Side-chain replacements in a minibinder against a DJ-1/PfpI family protein

The target was a DJ-1/PfpI family protein from Micrococcales, or possibly one domain of it.

Target sequence: MLEGRVVGFLTDVTGVEDAELAVPWQAVLAAGGRPVLVAPRAGRVLTVLDGAAPAGAYPVDRTLAQVCPDDLAMLVLPGGTLSCDALRMDPAAVALVRGMAEAGKPIAAASHAPWLLIEADVVEGKELTSFPSLATDIRNAGAIWVDEPTVVSERRYPLLTMRRADDLPAFTEALPRLAA

Starting binder sequence: MSEEEKILKEAEKIEEEVKKEFKENGVSDEDIIEILAPFKSLVKFFERGLLTPKMAGIGFKEFLENVEEYKKQ

Modelled complex:
Amino acid sequence: MLEGRVVGFLTDVTGVEDAELAVPWQAVLAAGGRPVLVAPRAGRVLTVLDGAAPAGAYPVDRTLAQVCPDDLAMLVLPGGTLSCDALRMDPAAVALVRGMAEAGKPIAAASHAPWLLIEADVVEGKELTSFPSLATDIRNAGAIWVDEPTVVSERRYPLLTMRRADDLPAFTEALPRLAA
Amino acid sequence: MSEEEKILKEAEKIEEEVKKEFKENGVSDEDIIEILAPFKSLVKFFERGLLTPKMAGIGFKEFLENVEEYKKQ
């Protein structure tokens, strides 16, 4: 139940998977939450389908400069290889992720988004999943990679992770309970 | 009729009504395609089983609210 809670969706301005943004967004709305789109720059986020094809365009609600952990009840990190790779190099994006974790606030990270968690250094000792290509990265960061559709890890802060877009039903089922 | 069939029929009706309304107001076919793109994504995700009926319904409602805002401009 997310009634009235502001949920940040952090993406780059391009390269995010449309389903991994749009579907959890609807799940947040269905749970009574207020999703807001956070990106490095103002304007629109351009999404992709299957890593390549142009898909949608969504207005940015807040830039990274306009948001801090205190503004958000939960942070959702949609996947998209290029989006996640760009964000993990963005100090403001990494700082927002680190700040949410340090505040004990829930984070939900899909597919390649655990790259941001690794960069923020907030996964030591946690169990999580991801797109399978990150398994070695996750282990090298001191975490335990688990081959499941979704994984919830409560230690220090609630973390929900997801392997790939086909696992979105399990991800969206778990999402509202993460903030409970 | 199944809940899924009801939702897909509703989606067809929404698309048809929005197209008709914008065409009657002189909006180009190319602009109508752009306006409908997020809606068509929601329908596609629903057909793939990625959205529950509740989530699809909320998405359709949000889309229609955005259409009403577009019309005021």

All structures and binding outcomes described here were predicted by computer, and none was measured.

Step 1. The replacement p.Leu50Arg made a far poorer predicted binder than the starting design, which served as the initial reference. Leu50, in the loop between binder helices 2 and 3, had rested against target Leu168 and Pro169. The arginine variant could not be placed reliably on the target, suggesting that this nonpolar patch was ill suited to a charged side chain.

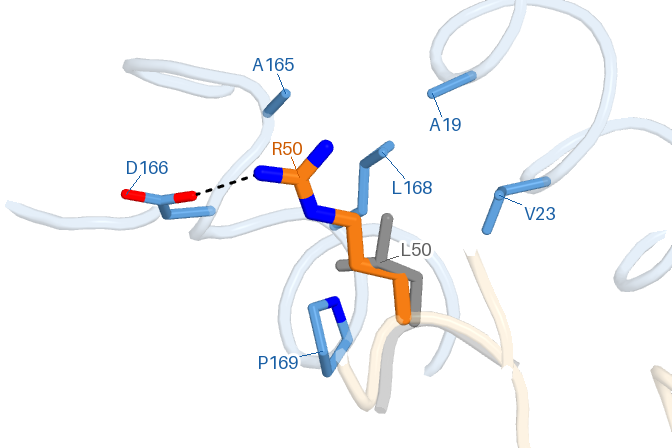
The p.Leu50Arg site near target Asp166, Leu168 and Pro169, with the old side chain gray, the new one orange and target residues blue. These views use one predicted model apiece and draw its polar contacts as dashes; a bond that most other predictions lack is treated as absent in the text.

Step 2. With p.Lys54Tyr, predicted binding was essentially unchanged, and the reference stood. Lys54, in binder helix 3, had lain against target Ala30 and hydrogen-bonded to its backbone. Tyrosine kept only the packing, while binder Glu62 gained a hydrogen bond to target Gln26. The lysine's bond appeared dispensable, or was offset by the new one.

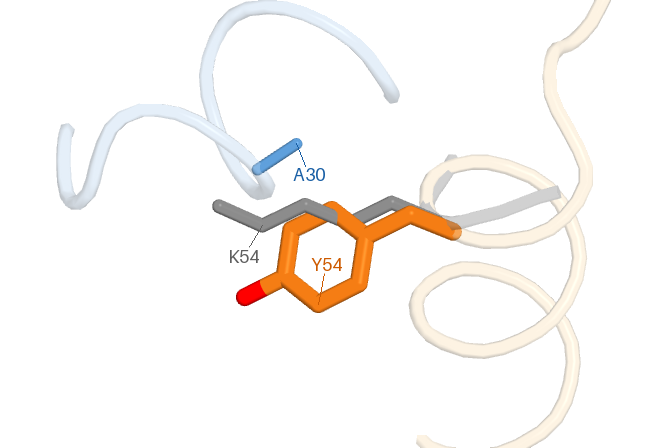
The p.Lys54Tyr replacement beside target Ala30.

Step 3. The replacement p.Met55Phe was expected to hurt greatly and was discarded. Met55, in binder helix 3, had fitted against Gln26 and Ala27 of a target helix, whereas the variant had no dependable bound arrangement. Both side chains are hydrophobic, so the difficulty probably lay in shape: a rigid ring cannot bend to a surface as methionine can.

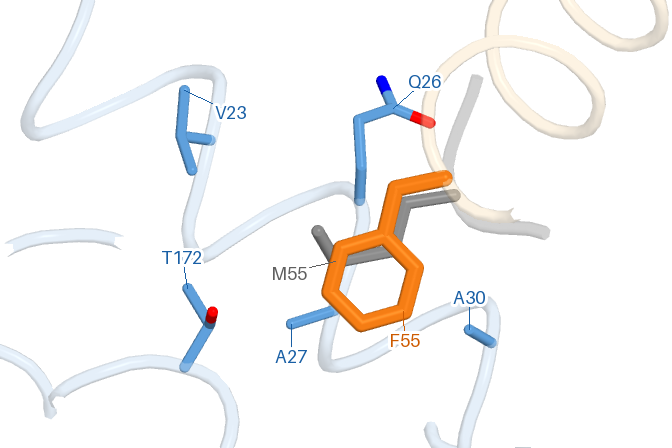
The p.Met55Phe site with target Val23, Gln26, Ala27, Ala30 and Thr172.

Step 4. A far poorer predicted binder resulted from p.Ile58Trp, and isoleucine was retained. Ile58, also in binder helix 3, had covered target Leu29 and Ala30. With tryptophan, the position of the binder became uncertain. The large indole may have been unable to fit where a compact, branched side chain had joined the helices.

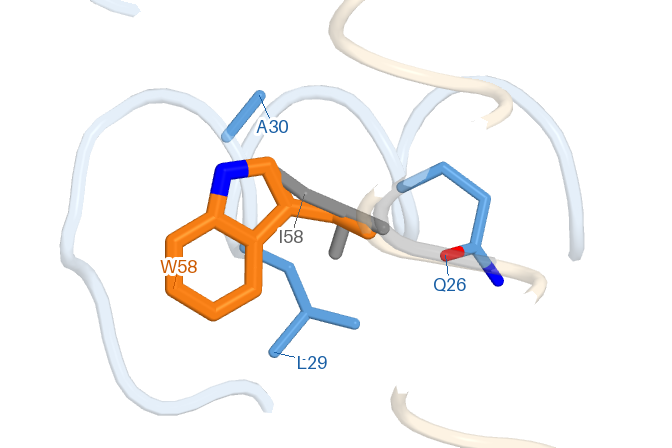
The p.Ile58Trp site with target Gln26, Leu29 and Ala30.

Step 5. Introducing p.Gly59Asn was expected to hurt severely, so the reference was kept. The backbone of Gly59, in binder helix 3, had formed a hydrogen bond with target Gln26. No convincing complex emerged for the variant, leaving the cause unclear. One possibility was that asparagine's short polar side chain disturbed the local hydrogen bonding.

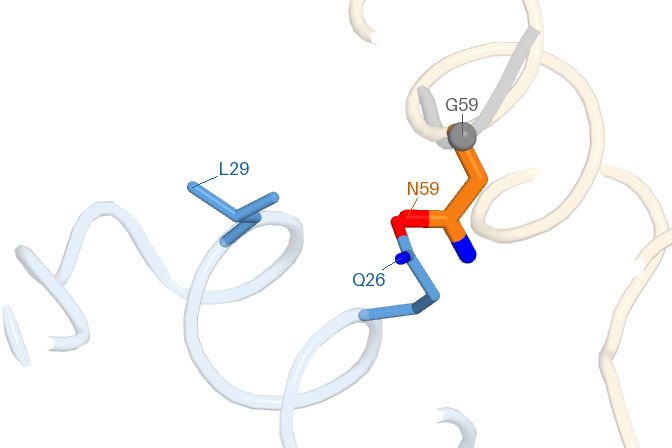
The p.Gly59Asn variant laid onto the earlier design's pose, near target Gln26 and Leu29.

Step 6. The p.Ser41Asn variant was a far better predicted binder and became the reference. Ser41, in binder helix 2, had hydrogen-bonded to target Asp18; asparagine bonded to the backbone of Ala55, in a target strand. Binder Phe45 exchanged its contact with target Ala22 for one with Leu49, and binder Met55 reached target Thr172. The longer amide plausibly supplied an anchor beyond serine's reach and adjusted how the binder sat.

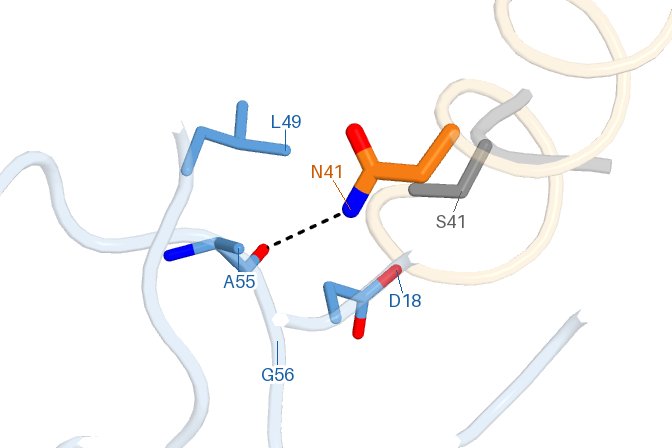
The p.Ser41Asn replacement among target Asp18, Leu49, Ala55 and Gly56.

Step 7. The replacement p.Lys54Glu was expected neither to help nor to hurt, and was not adopted. Glutamate lost the lysine's hydrogen bond to the backbone of target Ala30 and only grazed that residue. Since both an aromatic ring and a reversed charge had been tolerated, this helix 3 position seemed to contribute little.

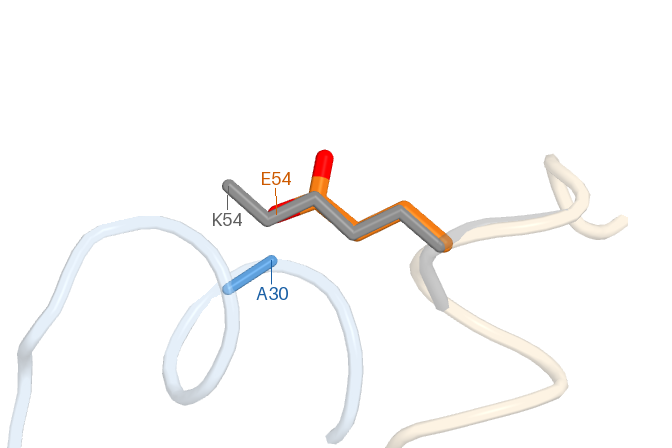
The p.Lys54Glu replacement near target Ala30.

Step 8. The binder carrying p.Ile58Leu was a poorer predicted binder than the reference and was set aside. Leucine lay against target Leu29 and Ala30 just as isoleucine had, so the contacts did not explain the decline. Taken with the tryptophan result, it suggested a site sensitive to shape, even to the position of a branch.

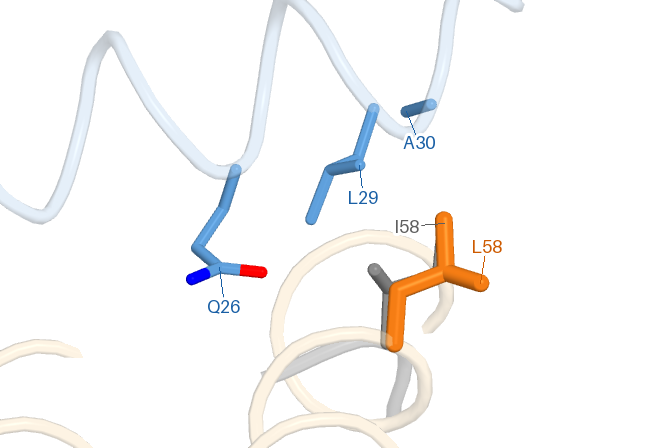
The p.Ile58Leu replacement against target Gln26, Leu29 and Ala30.

Step 9. The replacement p.Ala37Gln was expected to hurt considerably and was dropped. At this position in binder helix 2, alanine and glutamine alike made only glancing contact with target Ala55. Farther away, binder Met55 parted from target Thr172. That might have reflected a shift of the binder, but the contacts offered little explanation for so large an effect.

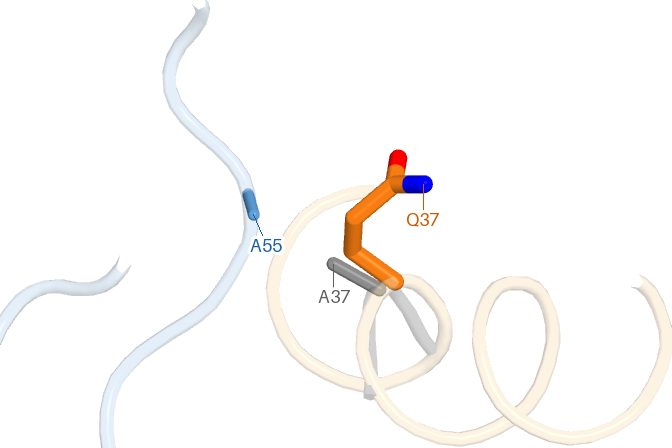
The p.Ala37Gln replacement near target Ala55.

Step 10. Exchanging leucine for tyrosine in p.Leu51Tyr produced a much poorer predicted binder, leaving the reference in place. Leu51, in the binder loop, had nestled against target Val23 and Gln26. The variant could not be positioned with any certainty. A broad ring with a polar tip was presumably a poor match for a site occupied by an aliphatic side chain.

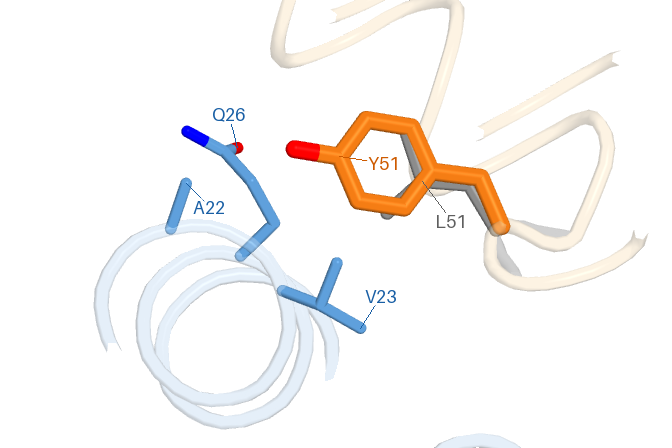
The p.Leu51Tyr site with target Ala22, Val23 and Gln26.

Step 11. At the same position, p.Leu51Asn was expected to hurt badly and was not kept. Asparagine hydrogen-bonded to target Gln26 but gave up leucine's packing on that residue and Val23. Binder Leu42 and Gly59 also lost their hold on Gln26, and binder Leu50 left target Pro169. Because asparagine is close to leucine in size, the result pointed to a need for nonpolar character that a hydrogen bond could not replace.

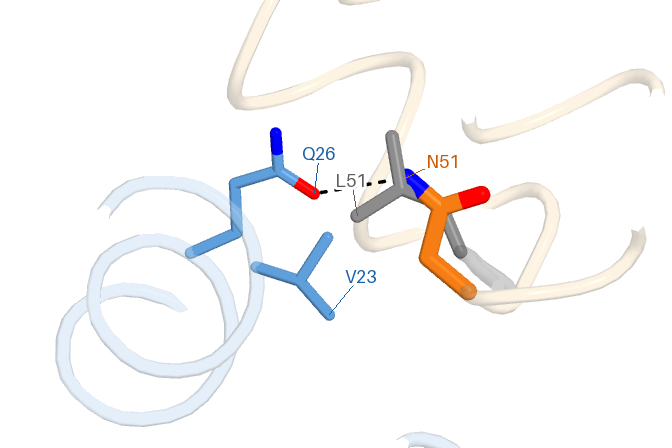
The p.Leu51Asn replacement beside target Val23 and Gln26.

Step 12. The replacement p.Phe45Tyr was expected to help, and it joined Asn41 in a new reference. Phe45, in binder helix 2, had contacted target Asp18, Ala19, Val23 and Leu49. Tyrosine kept all but Leu49 and added hydrogen bonds to Asp18 and the backbone of Ala19. Elsewhere, binder Glu62 met target Leu29, while binder Leu50 drew away from target Leu168. The hydroxyl apparently satisfied polar groups bordering the site while the ring went on covering its nonpolar part.

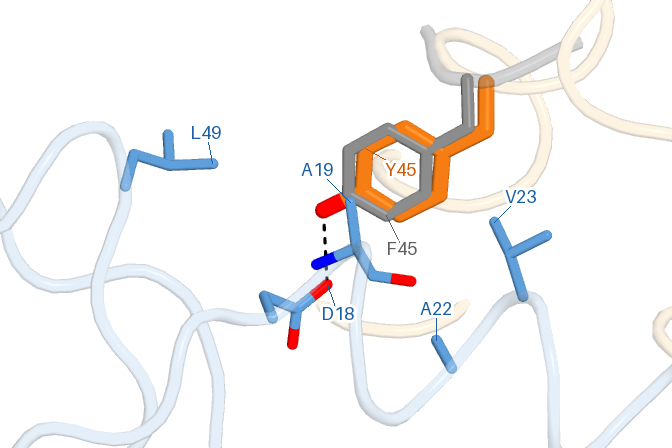
The p.Phe45Tyr replacement among target Asp18, Ala19, Ala22, Val23 and Leu49.

Step 13. A far poorer predicted binder came from p.Tyr45Leu, so tyrosine stayed. Leucine still touched target Ala19 and Val23, but it missed Asp18 and made no hydrogen bonds. Although binder Leu50 regained target Leu168, binder Asn41 lost its bond to target Ala55, binder Arg48 its salt bridge to target Asp166, and binder Met55 its contact with target Thr172. The ring's reach and hydroxyl thus seemed to support much of the surrounding interface.

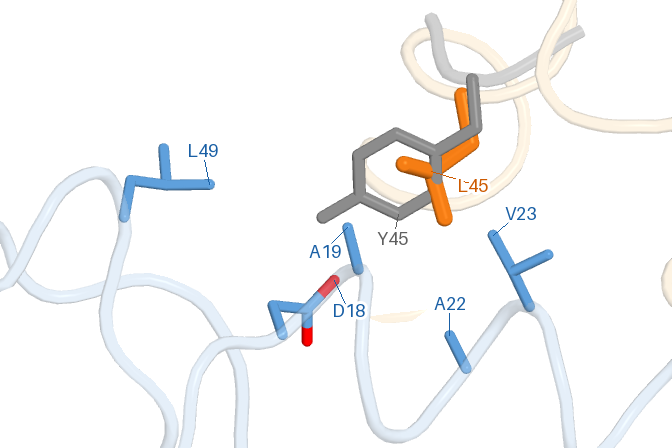
The p.Tyr45Leu replacement with target Asp18, Ala19, Ala22, Val23 and Leu49.

Step 14. Predicted binding stayed about level with p.Gly59Ala, which was not carried forward. Alanine packed against target Gln26 in place of glycine's backbone hydrogen bond. Binder Leu42 and Met55 picked up target Ala22 and Val23, respectively, and binder Glu62 bonded to Gln26. There was evidently room for a methyl group, but the added contacts brought no net gain.

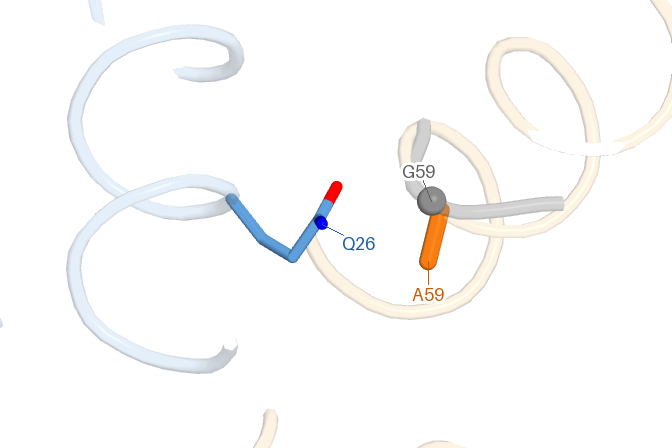
The p.Gly59Ala replacement next to target Gln26.

Step 15. The p.Gly59Met variant was neither a better nor a poorer predicted binder, and glycine remained. Methionine preserved the backbone hydrogen bond to target Gln26, and binder Leu42 and Met55 again reached target Ala22 and Val23. However, binder Leu51 lost contact with Gln26, and binder Glu62 lost a hydrogen bond to target Trp25. Size alone therefore seemed unlikely to explain the asparagine result; polarity may have mattered, though that variant was built on an earlier reference.

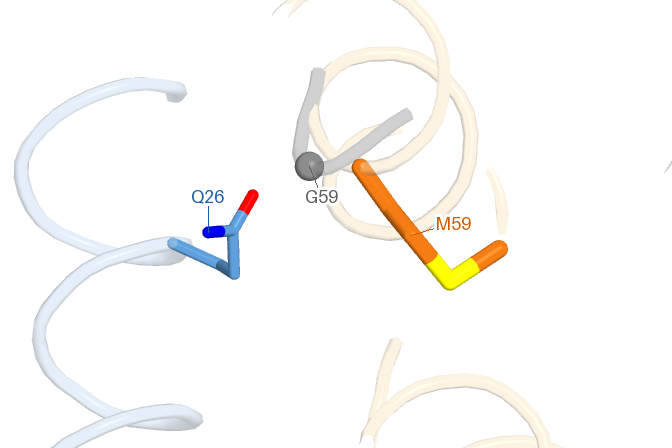
The p.Gly59Met replacement next to target Gln26.

Step 16. The replacement p.Leu51Arg was expected to hurt greatly and was rejected. Where the loop leucine had sat against target Val23 and Gln26, arginine left the binder without a credible placement. Like tyrosine and asparagine, it brought a polar group to a site that appeared to favor a hydrocarbon of moderate size.

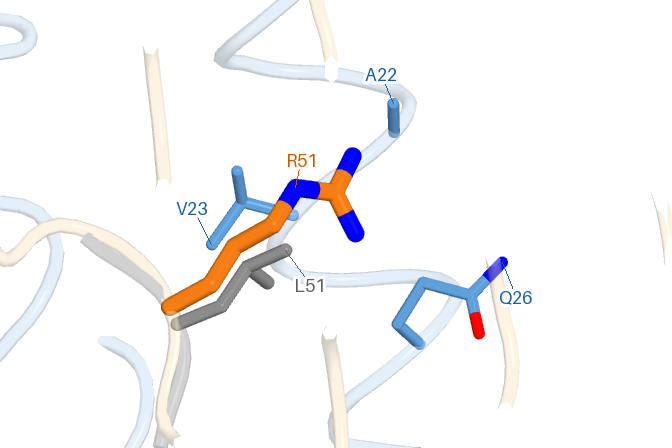
The p.Leu51Arg site with target Ala22, Val23 and Gln26.

Step 17. With p.Glu62Trp, the design was a better predicted binder and took over as the reference. Glu62, in binder helix 3, had hydrogen-bonded to target Trp25 and touched Leu29; tryptophan packed against both. Binder Leu42 gained target Ala22, and binder Tyr70 settled against target Tyr58 and Pro59. Lost were the Arg48 salt bridge to target Asp166 and hydrogen bonds from binder Asn41 and Gly59 to target Asp18 and Gln26, respectively. The broader hydrophobic coverage probably outweighed these polar losses.

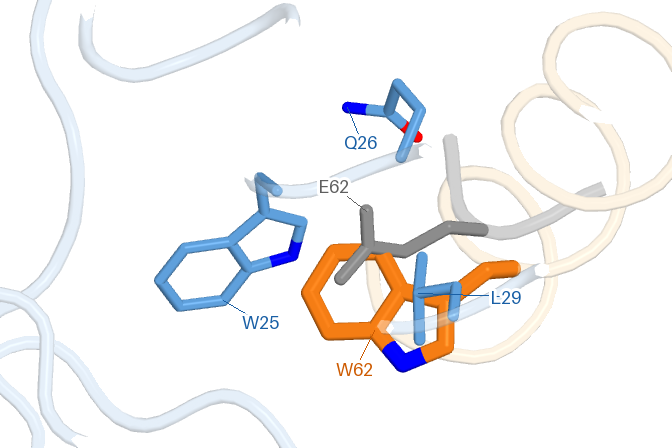
The p.Glu62Trp replacement against target Trp25, Gln26 and Leu29.

Step 18. The replacement p.Ala37Asn made no appreciable difference to predicted binding and was left out. Alanine had just brushed target Ala55, and asparagine reached Ala55 and Gly56 only faintly. These slight contacts did not reveal why asparagine was tolerated in this part of helix 2 when glutamine, on an earlier reference, was not.

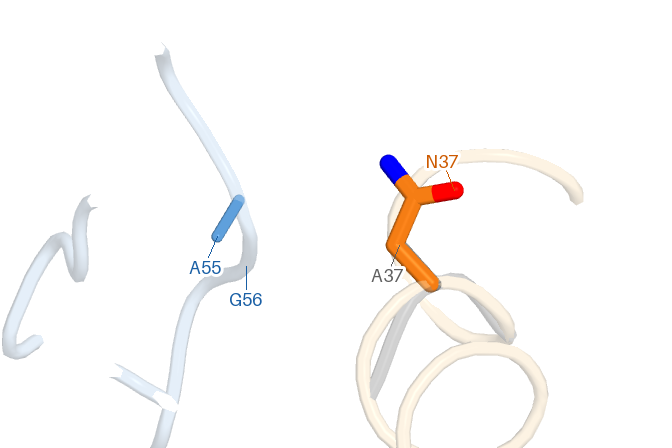
The p.Ala37Asn replacement near target Ala55 and Gly56.

The best design was the reference from step 17, carrying p.Ser41Asn, p.Phe45Tyr and p.Glu62Trp. It was a far better predicted binder than the starting design, and its interface was modelled with confidence.

Final binder sequence: MSEEEKILKEAEKIEEEVKKEFKENGVSDEDIIEILAPFKNLVKYFERGLLTPKMAGIGFKWFLENVEEYKKQ

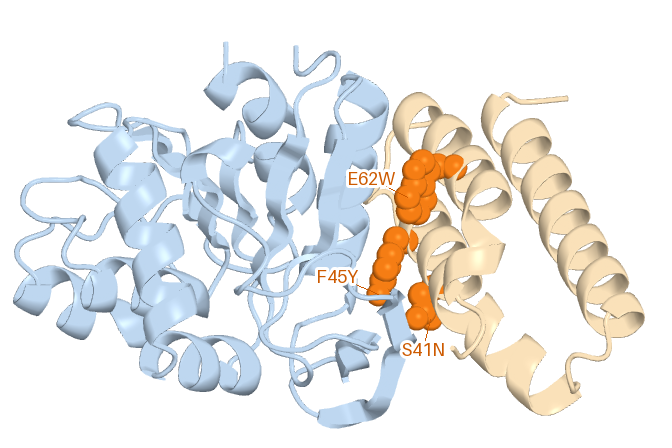
The whole final complex, with the target pale blue, the binder pale orange and side chains that differ from the start shown as orange spheres.

The predictions favored a binder that covered the target helix from Asp18 to Ala30 with well-fitted, mostly hydrophobic side chains. The core called for leucine at binder position 51 against target Val23 and Gln26, flexible methionine at 55 against Gln26, Ala27 and Thr172, and isoleucine at 58 against Leu29 and Ala30. Binder Leu50 covered target Pro169, and a large aromatic residue at 62 suited target Trp25 and Leu29. Polar groups were favored where they could reach specific partners: asparagine at 41 for the backbone of target Ala55, and tyrosine at 45 for Asp18 and the backbone of Ala19.

Binder Leu42 also lay against target Ala22 and Gln26, Pro38 against Tyr58, and Tyr70 against Tyr58 and Pro59, with a backbone hydrogen bond to Arg44, but these positions were never varied. Position 54 was permissive, and 59 accepted glycine, alanine or methionine. The predictions weighed against arginine at 50, polar or charged residues at 51, bulky rings at 55 and 58, leucine at 45 or 58, asparagine at 59 and glutamine at 37.